The target, a cyclin N-terminal domain-containing protein from Cucujiformia: MATFCIHEDKPNYEQHCSQHIKKFFSGIQEKKIGGSKCIENRSTFQSLNNSRKQDDAKRTKLKNEDSKECQLKNKQKKEEVEKLFLDNSFCKIDKENEIPSGMGEIENEYFPLSLLYTDEYRQDIWRYLTRSEAQAPRCNPNFILKQTDLSWNSRTILVDWLVSVADEFKLCENTFHLSVNYIDRFLSQIFVARNKFQLLGAAAMLLASKMEEYQPLDAQEWSYLTGYTFSPRQVLKMEQIILKALKFRMQPPTTYGFIQHLCSELRMDPKTVHLAMYFCDLALLEGEDYLDHLPSKLAASSVVLARHTLAKSKPWPQKLKKVSGYSLKELSPVVQRQQKTFRESPMREQKAVQTKYSSPKYNRVALVRPRALMLEYLEDED

The starting design, a 64-residue minibinder: MSKREKDIEYLRKFRKEKFAEIKKLKESGENNDEKIAEILDEIYEASQFIRFSIHGLEELLKEL

Structure prediction before any mutation:
Amino acid sequence: MATFCIHEDKPNYEQHCSQHIKKFFSGIQEKKIGGSKCIENRSTFQSLNNSRKQDDAKRTKLKNEDSKECQLKNKQKKEEVEKLFLDNSFCKIDKENEIPSGMGEIENEYFPLSLLYTDEYRQDIWRYLTRSEAQAPRCNPNFILKQTDLSWNSRTILVDWLVSVADEFKLCENTFHLSVNYIDRFLSQIFVARNKFQLLGAAAMLLASKMEEYQPLDAQEWSYLTGYTFSPRQVLKMEQIILKALKFRMQPPTTYGFIQHLCSELRMDPKTVHLAMYFCDLALLEGEDYLDHLPSKLAASSVVLARHTLAKSKPWPQKLKKVSGYSLKELSPVVQRQQKTFRESPMREQKAVQTKYSSPKYNRVALVRPRALMLEYLEDED
Amino acid sequence: MSKREKDIEYLRKFRKEKFAEIKKLKESGENNDEKIAEILDEIYEASQFIRFSIHGLEELLKEL
């Protein structure tokens, strides 16, 4: 039922580019022509999620279940945790203001965010997460050589569409990061024809949403988001194939989680946090030269570049070096690569990441200009 | 209370108890880094299992 366009309360949603994405993948059946004409879109702690298409966006489900929650003083304690994190990271630029919570809390249920802002557990969590990422299954950084029907540009087009959907339906950032992780690991093992690539993306997002969102979009909604190119049954079947191929290892640490951890150490201002997230998302969109770096290293590099770009006195202070174990010299090659990505991003056809981070919710960090990066600036202190 | 709500509440209580255990270990003054990592693993495994249970995915786990 394609009522997405009919709902009068959704004036801002008509510009979803799922039809453009559908045309791209269908038209590339002719292939060889390439060209990413796909248009993108954009788009919390649960966000989400919205889930949203209803009009007002997201929050019909929140209204139904949440009406009792809104009164609880136990909700007060949950909100205190979220507020502490948001006050330090996001500045309460919430898409729906009235949905500050639901989705994000579930996203972080096994490591409550308040623990990142207390010294008591912060280093234990860092140690655990870095151990976990070292043992987690990782993609083959060169998987594209084995994917004869796909290119890095095909991956960029798909990831751009995922960013657009995640931003529009207010899915959590970690949901998006997990979906890209699943896609890259899947492509490392299994051939995917171009005409099934969007199916992989939809199913990966459905599965990531089940791991991270309070109320994920369902298979029928993901089918709709593909323009009904794939039935809900096909989406659910692909989900099962992904689960088995990835051996049910579905919650690796993500670069986003490490960015949040590093930012909590200095209680960084929201603009710095959002700019680091922006650099990370640009790297995920590009893929090619970034896939062989550990999430913690890419996170640290994103923080270095964000702090440098905003002219902080120390882009990588001793406290972060001590916490992370990364020296600035060790990070320098990745920082320089991210600077190149940053400088080149205005020329990229796929705009969903820039569009998302041009909004006030993210302090418009996509509008920040690159700042010259000199090797002397990347020297460790003492 | 729905199954989903019960599972989420169980996970919250489980985490709270496990972080209380971590707090005791840190207060002992001994080097308990490995025990703390084991407790964090327990929290992680419980969270993932509850997520599979909420969405009916645990039946697929039996095929492993």

The site combines two neighboring surfaces of the target. One runs from E109 to R131 and mixes aromatic rings, including Y121 and Y128, with charged side chains. It meets the binder's first helix and the early part of its second. The other brings together K210 to P216 and Q240 to Q251, and meets the end of the second helix and the short third helix.

All structures and outcomes here are computational predictions, plausible but not measured or verified by experiment. Each design is compared with its parent, the best design up to that point.

The first design, K23->E, scores level with the parent. K23, in the binder's first helix, rests against the target's E120, so glutamate puts two negative charges close together. The binder also settles differently: its R51 gives up a hydrogen bond to the backbone of the target's E213, forms one to that of E109, and touches Y110 and Q251. These gains may offset the repulsion, or position 23 may simply matter little. The parent is retained.

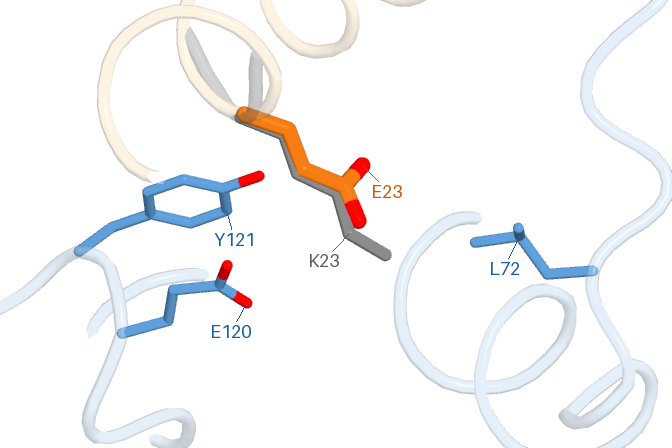
K23->E near the target's E120 and Y121, with the old side chain gray, the new one orange and target residues blue. These views use one predicted model apiece and draw its polar contacts as dashes; the text counts only contacts that most of the models share.

I22->Q is expected to reduce affinity sharply. In the parent, this first-helix isoleucine lies against the ring of the target's Y121. With glutamine, the model finds no reliable placement for the binder. A polar amide is a poor substitute for a branched hydrocarbon against an aromatic ring, which suggests that this contact needs to stay nonpolar. I22 stays.

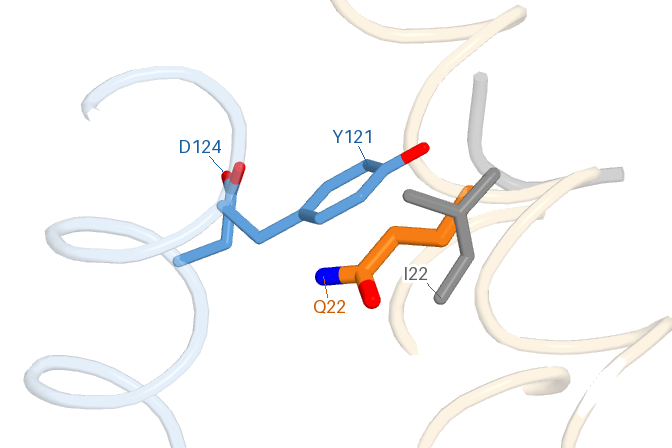
I22->Q beside the target's Y121 and D124.

The pair R4->I + L40->F scores far below the parent, and the bound arrangement becomes uncertain. R4, near the start of the first helix, hydrogen-bonds to the backbone of the target's Y214, which an isoleucine side chain cannot do. L40, in the second helix, fits against the target's F111 and Y128, where a rigid phenyl ring may be too bulky. Either change could be responsible, and neither is kept.

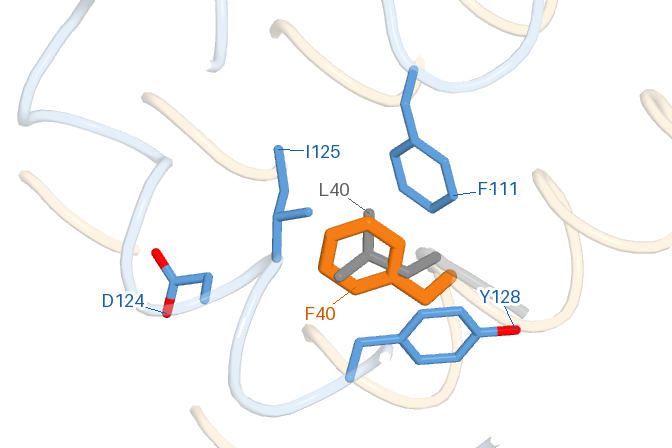
L40->F among the target's F111, D124, I125 and Y128.

K26->P is predicted to be very harmful. Late in the first helix, K26 forms a salt bridge with the target's D124, hydrogen-bonds to the backbone of E120, and lies along E120 and Y121. Proline offers neither the charge nor the reach, and it lacks the backbone NH that a helix needs. No dependable complex emerges, perhaps through both lost contacts and a distorted helix. The lysine remains.

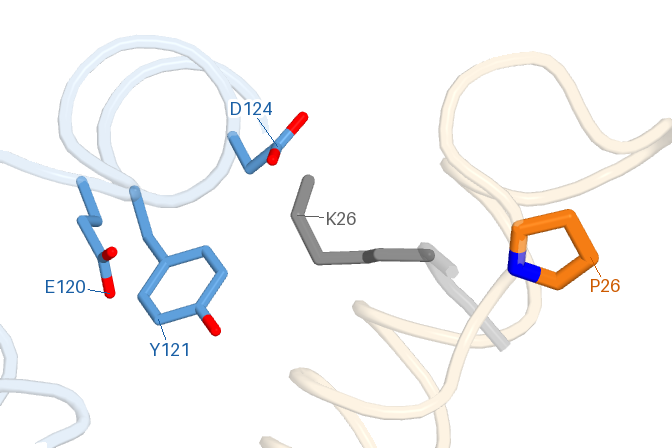
K26->P with the target's E120, Y121 and D124.

For E34->D + L40->Q, the computed effect is strongly unfavorable. Both positions belong to the second helix, where E34 pairs with the target's R131. Aspartate keeps the charge but shortens the reach, while glutamine brings a polar group to the nonpolar contact with the target's F111 and Y128. The binder no longer docks convincingly, and both changes are dropped. Two poorly scoring designs now share the loss of L40, which points toward that leucine without isolating it.

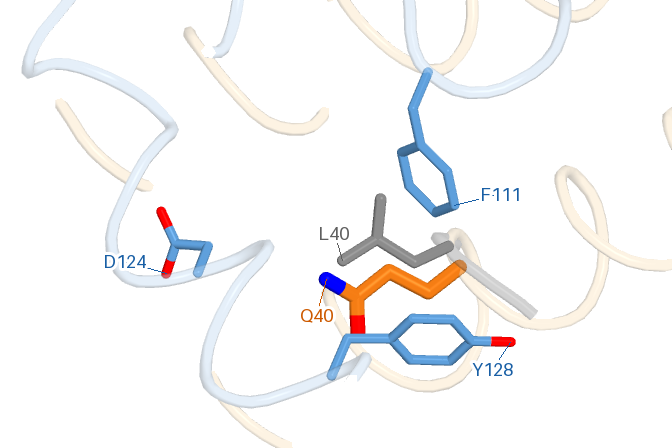
L40->Q near the target's F111, D124 and Y128.

E9->K scores above the parent. Neither residue at this first-helix position makes a lasting contact with the target. The binder moves somewhat, and its K26 loses both the side-by-side contact and the backbone hydrogen bond with the target's E120. The contacts therefore do not explain the gain, although reversing a charge could alter the binder's overall electrostatics. This design becomes the parent.

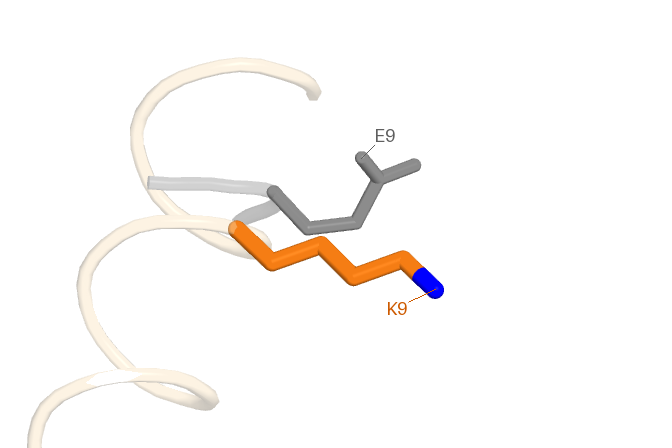
E9->K, with no target residue near enough to draw.

F49->M is expected to enhance affinity. In this comparison, neither side chain at this second-helix position touches the target consistently. The binder's position adjusts, however, and its K26 recovers the hydrogen bond to the backbone of the target's E120. Flexible methionine may let the helices settle more comfortably than phenylalanine does. The recovered bond is a doubtful explanation by itself, since the previous design improved while losing it. M49 is carried forward with K9.

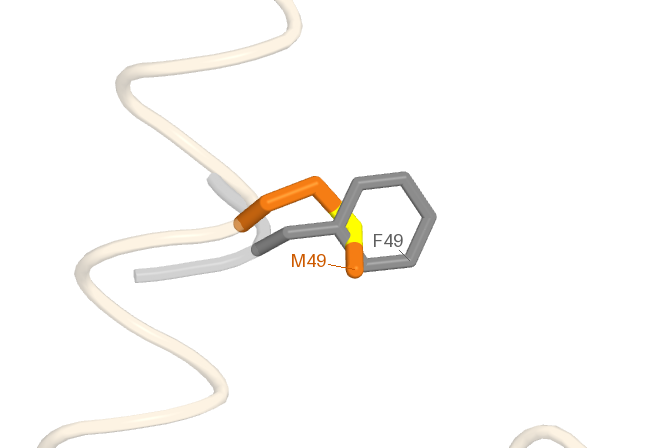
F49->M, with no target residue within drawing distance.

With I54->K, the design scores far below the parent. I54, near the end of the second helix, only grazes the target's N97, yet with lysine the model cannot place the binder with assurance. So slight a contact hardly accounts for this. The isoleucine may instead support the binder's own fold, a role that suits a charged residue poorly. The change is discarded.

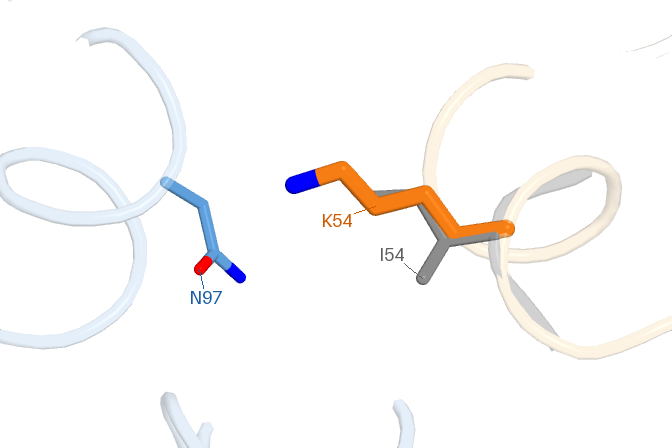
I54->K and the target's N97.

L57->P is computed to be highly unfavorable. L57, in the third helix, makes a hydrophobic contact with the target's L243. Proline removes the projecting side chain and may also disturb the short helix that presents the binder's L60 and L61 to the target's F248. No trustworthy binding geometry remains, and the leucine is kept.

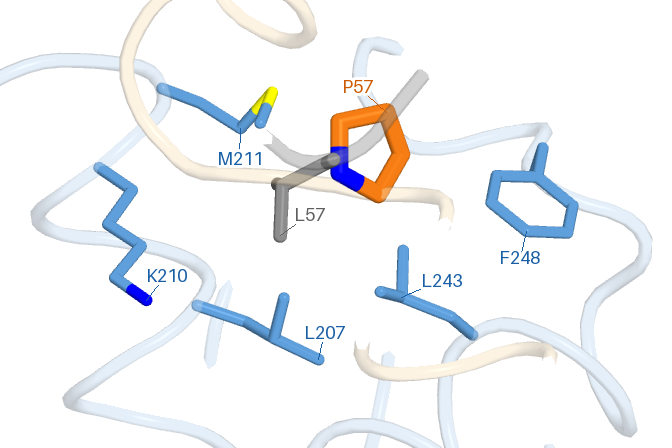
L57->P facing the target's L207, K210, M211, L243 and F248.

A large reduction in affinity is expected from R51->W. In the parent, this second-helix arginine lies against the target's M211 and hydrogen-bonds to the backbones of K210, M211 and E213. Its guanidinium group can donate to several carbonyl oxygens at once, whereas tryptophan has a single NH on a broad, rigid ring. Loss of that network, possibly with crowding, would explain why the complex becomes ill-defined. R51 stays.

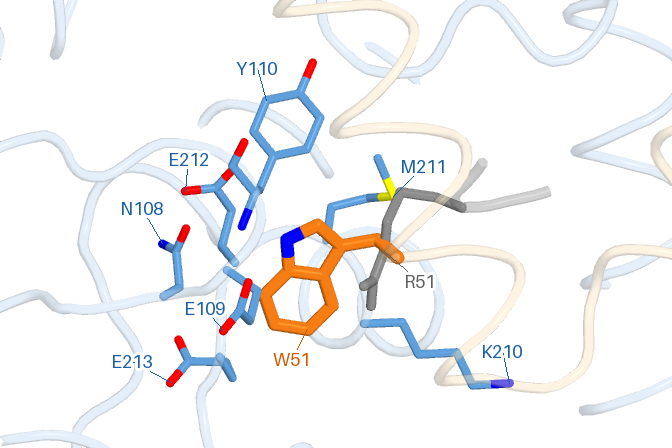
R51->W between the target's N108 to Y110 and K210 to E213.

Together, A37->T + K62->L are predicted to be helpful. A37, in the second helix, only just reaches the target's Y128 and R131, while the larger threonine sits against both, and the binder repositions. Position 62, in the third helix, has no persistent target contact as lysine or leucine. Better filling at position 37 is the visible explanation, but an indirect contribution from L62 cannot be excluded. Both enter the new parent.

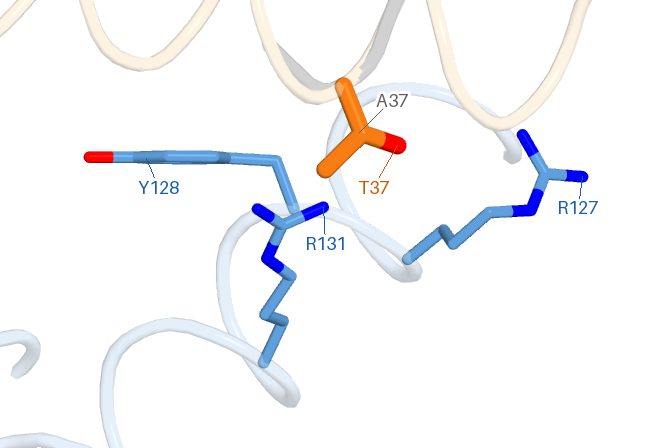
A37->T beside the target's R127, Y128 and R131.

K16->H is predicted to be harmless, but no more than that. The first-helix lysine brushes the target's E109, whereas histidine leans on the ring of Y110. As the binder moves, the backbone of its Q48 also gains a hydrogen bond to the target's Q251. The added contacts bring no clear benefit, so the parent stands.

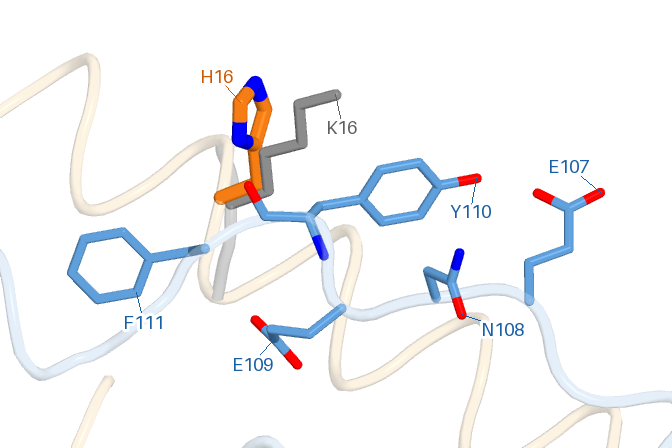
K16->H along the target's E107 to F111.

R12->K is expected to leave affinity essentially unchanged. Arginine at this first-helix position skims the target's E109 and Y110, and lysine skims E107 and E109. The binder shifts, bringing its terminal L64 against the target's K244. Keeping a positive charge at a marginal contact plausibly costs little, and the change is not adopted.

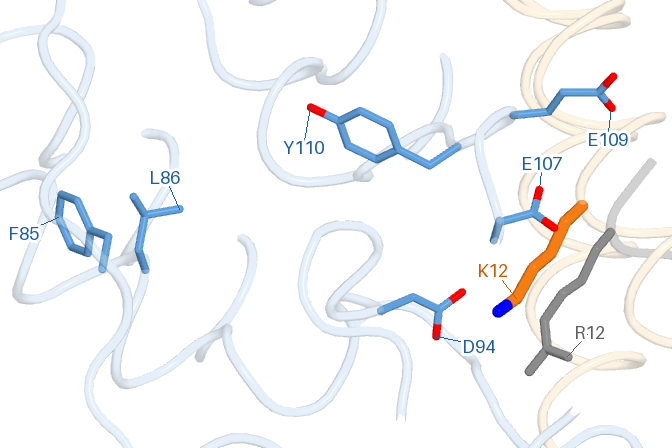
R12->K near the target's E107, E109 and Y110.

The design with K3->L + Y10->F scores about the same as the parent. Neither original first-helix residue holds a steady contact, but in the adjusted complex L3 meets the target's S18 and F10 meets its C17. The binder's Y44 also reaches the target's L129. These extra contacts apparently add little overall, and the pair is set aside.

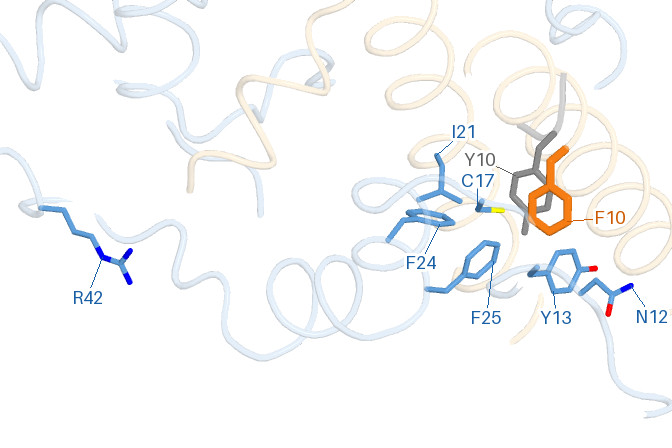
Y10->F near the target's Y13, C17, I21 and F24.

E42->Y is computed to be neutral. The binder's placement varies, but neither glutamate nor tyrosine at this second-helix position engages the target consistently. An aromatic ring seems to offer nothing without a partner surface, and E42 is retained.

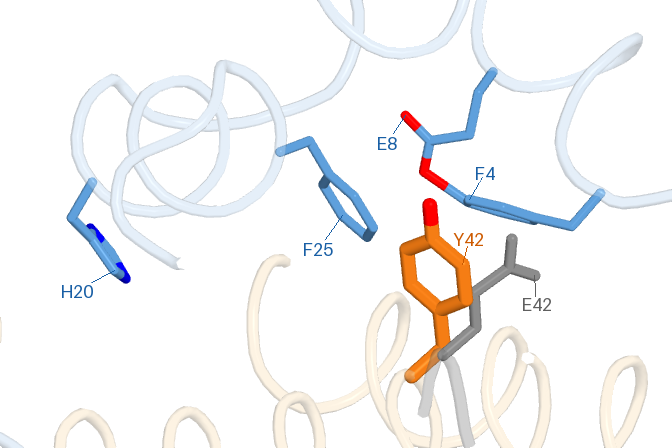
E42->Y with the target's F4, E8, H20 and F25.

K23->R scores on a par with the parent. Both side chains make only glancing contact with the target's Y121, although the binder again moves. Together with the earlier glutamate result, this suggests that position 23 tolerates either charge. The parent is unchanged.

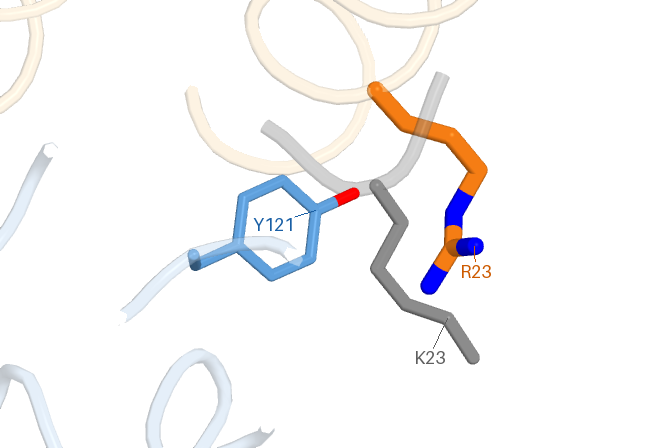
K23->R next to the target's Y121.

The best design overall carries E9->K + A37->T + F49->M + K62->L and scores far above the start. Its interface is predicted with confidence, and in this model M49 does touch the target, at I21.

Its sequence: MSKREKDIKYLRKFRKEKFAEIKKLKESGENNDEKITEILDEIYEASQMIRFSIHGLEELLLEL

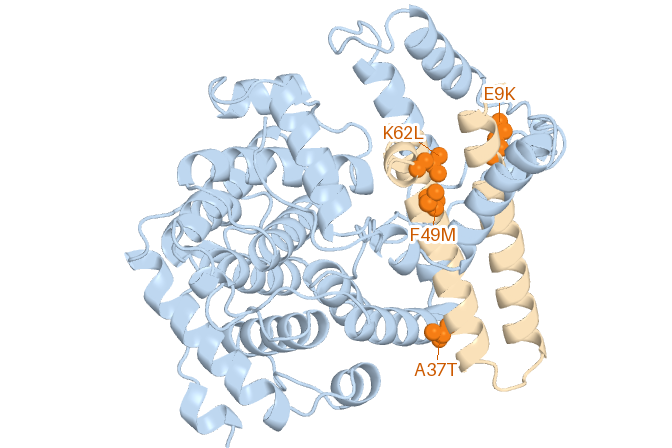
The final complex, with the target pale blue, the binder pale orange and the side chains that differ from the start as orange spheres.

The predictions favor a binder that covers both surfaces with nonpolar side chains and secures them with long polar ones. On the first, binder residues F19 and I22 cover the target's Y121, while T37, L40, D41 and Y44 surround its Y128. The binder's K26 supplies a positive charge for the target's D124, and its D33 and E34 supply negative charges for R127 and R131. On the second, binder residues F52, L57, L60 and L61 cover the hydrophobic patch of M211, L243, F248 and M250. The binder's Q48, R51 and H55 hydrogen-bond to the target's backbone, and its E63 pairs with the target's K244.

Single changes most clearly support keeping the binder's I22, K26, R51, I54 and L57. The case for leucine at 40 and threonine at 37 rests on paired changes, and the other interface roles are read from the modelled structure. The predictions also favor lysine at 9 and methionine at 49, for less evident reasons, while the changes tried at 3, 10, 12, 16, 23 and 42 make little difference. They argue against proline in the contacting helices, polar replacements for I22 or I54, and a bulky ring in place of the arginine that engages the target's backbone.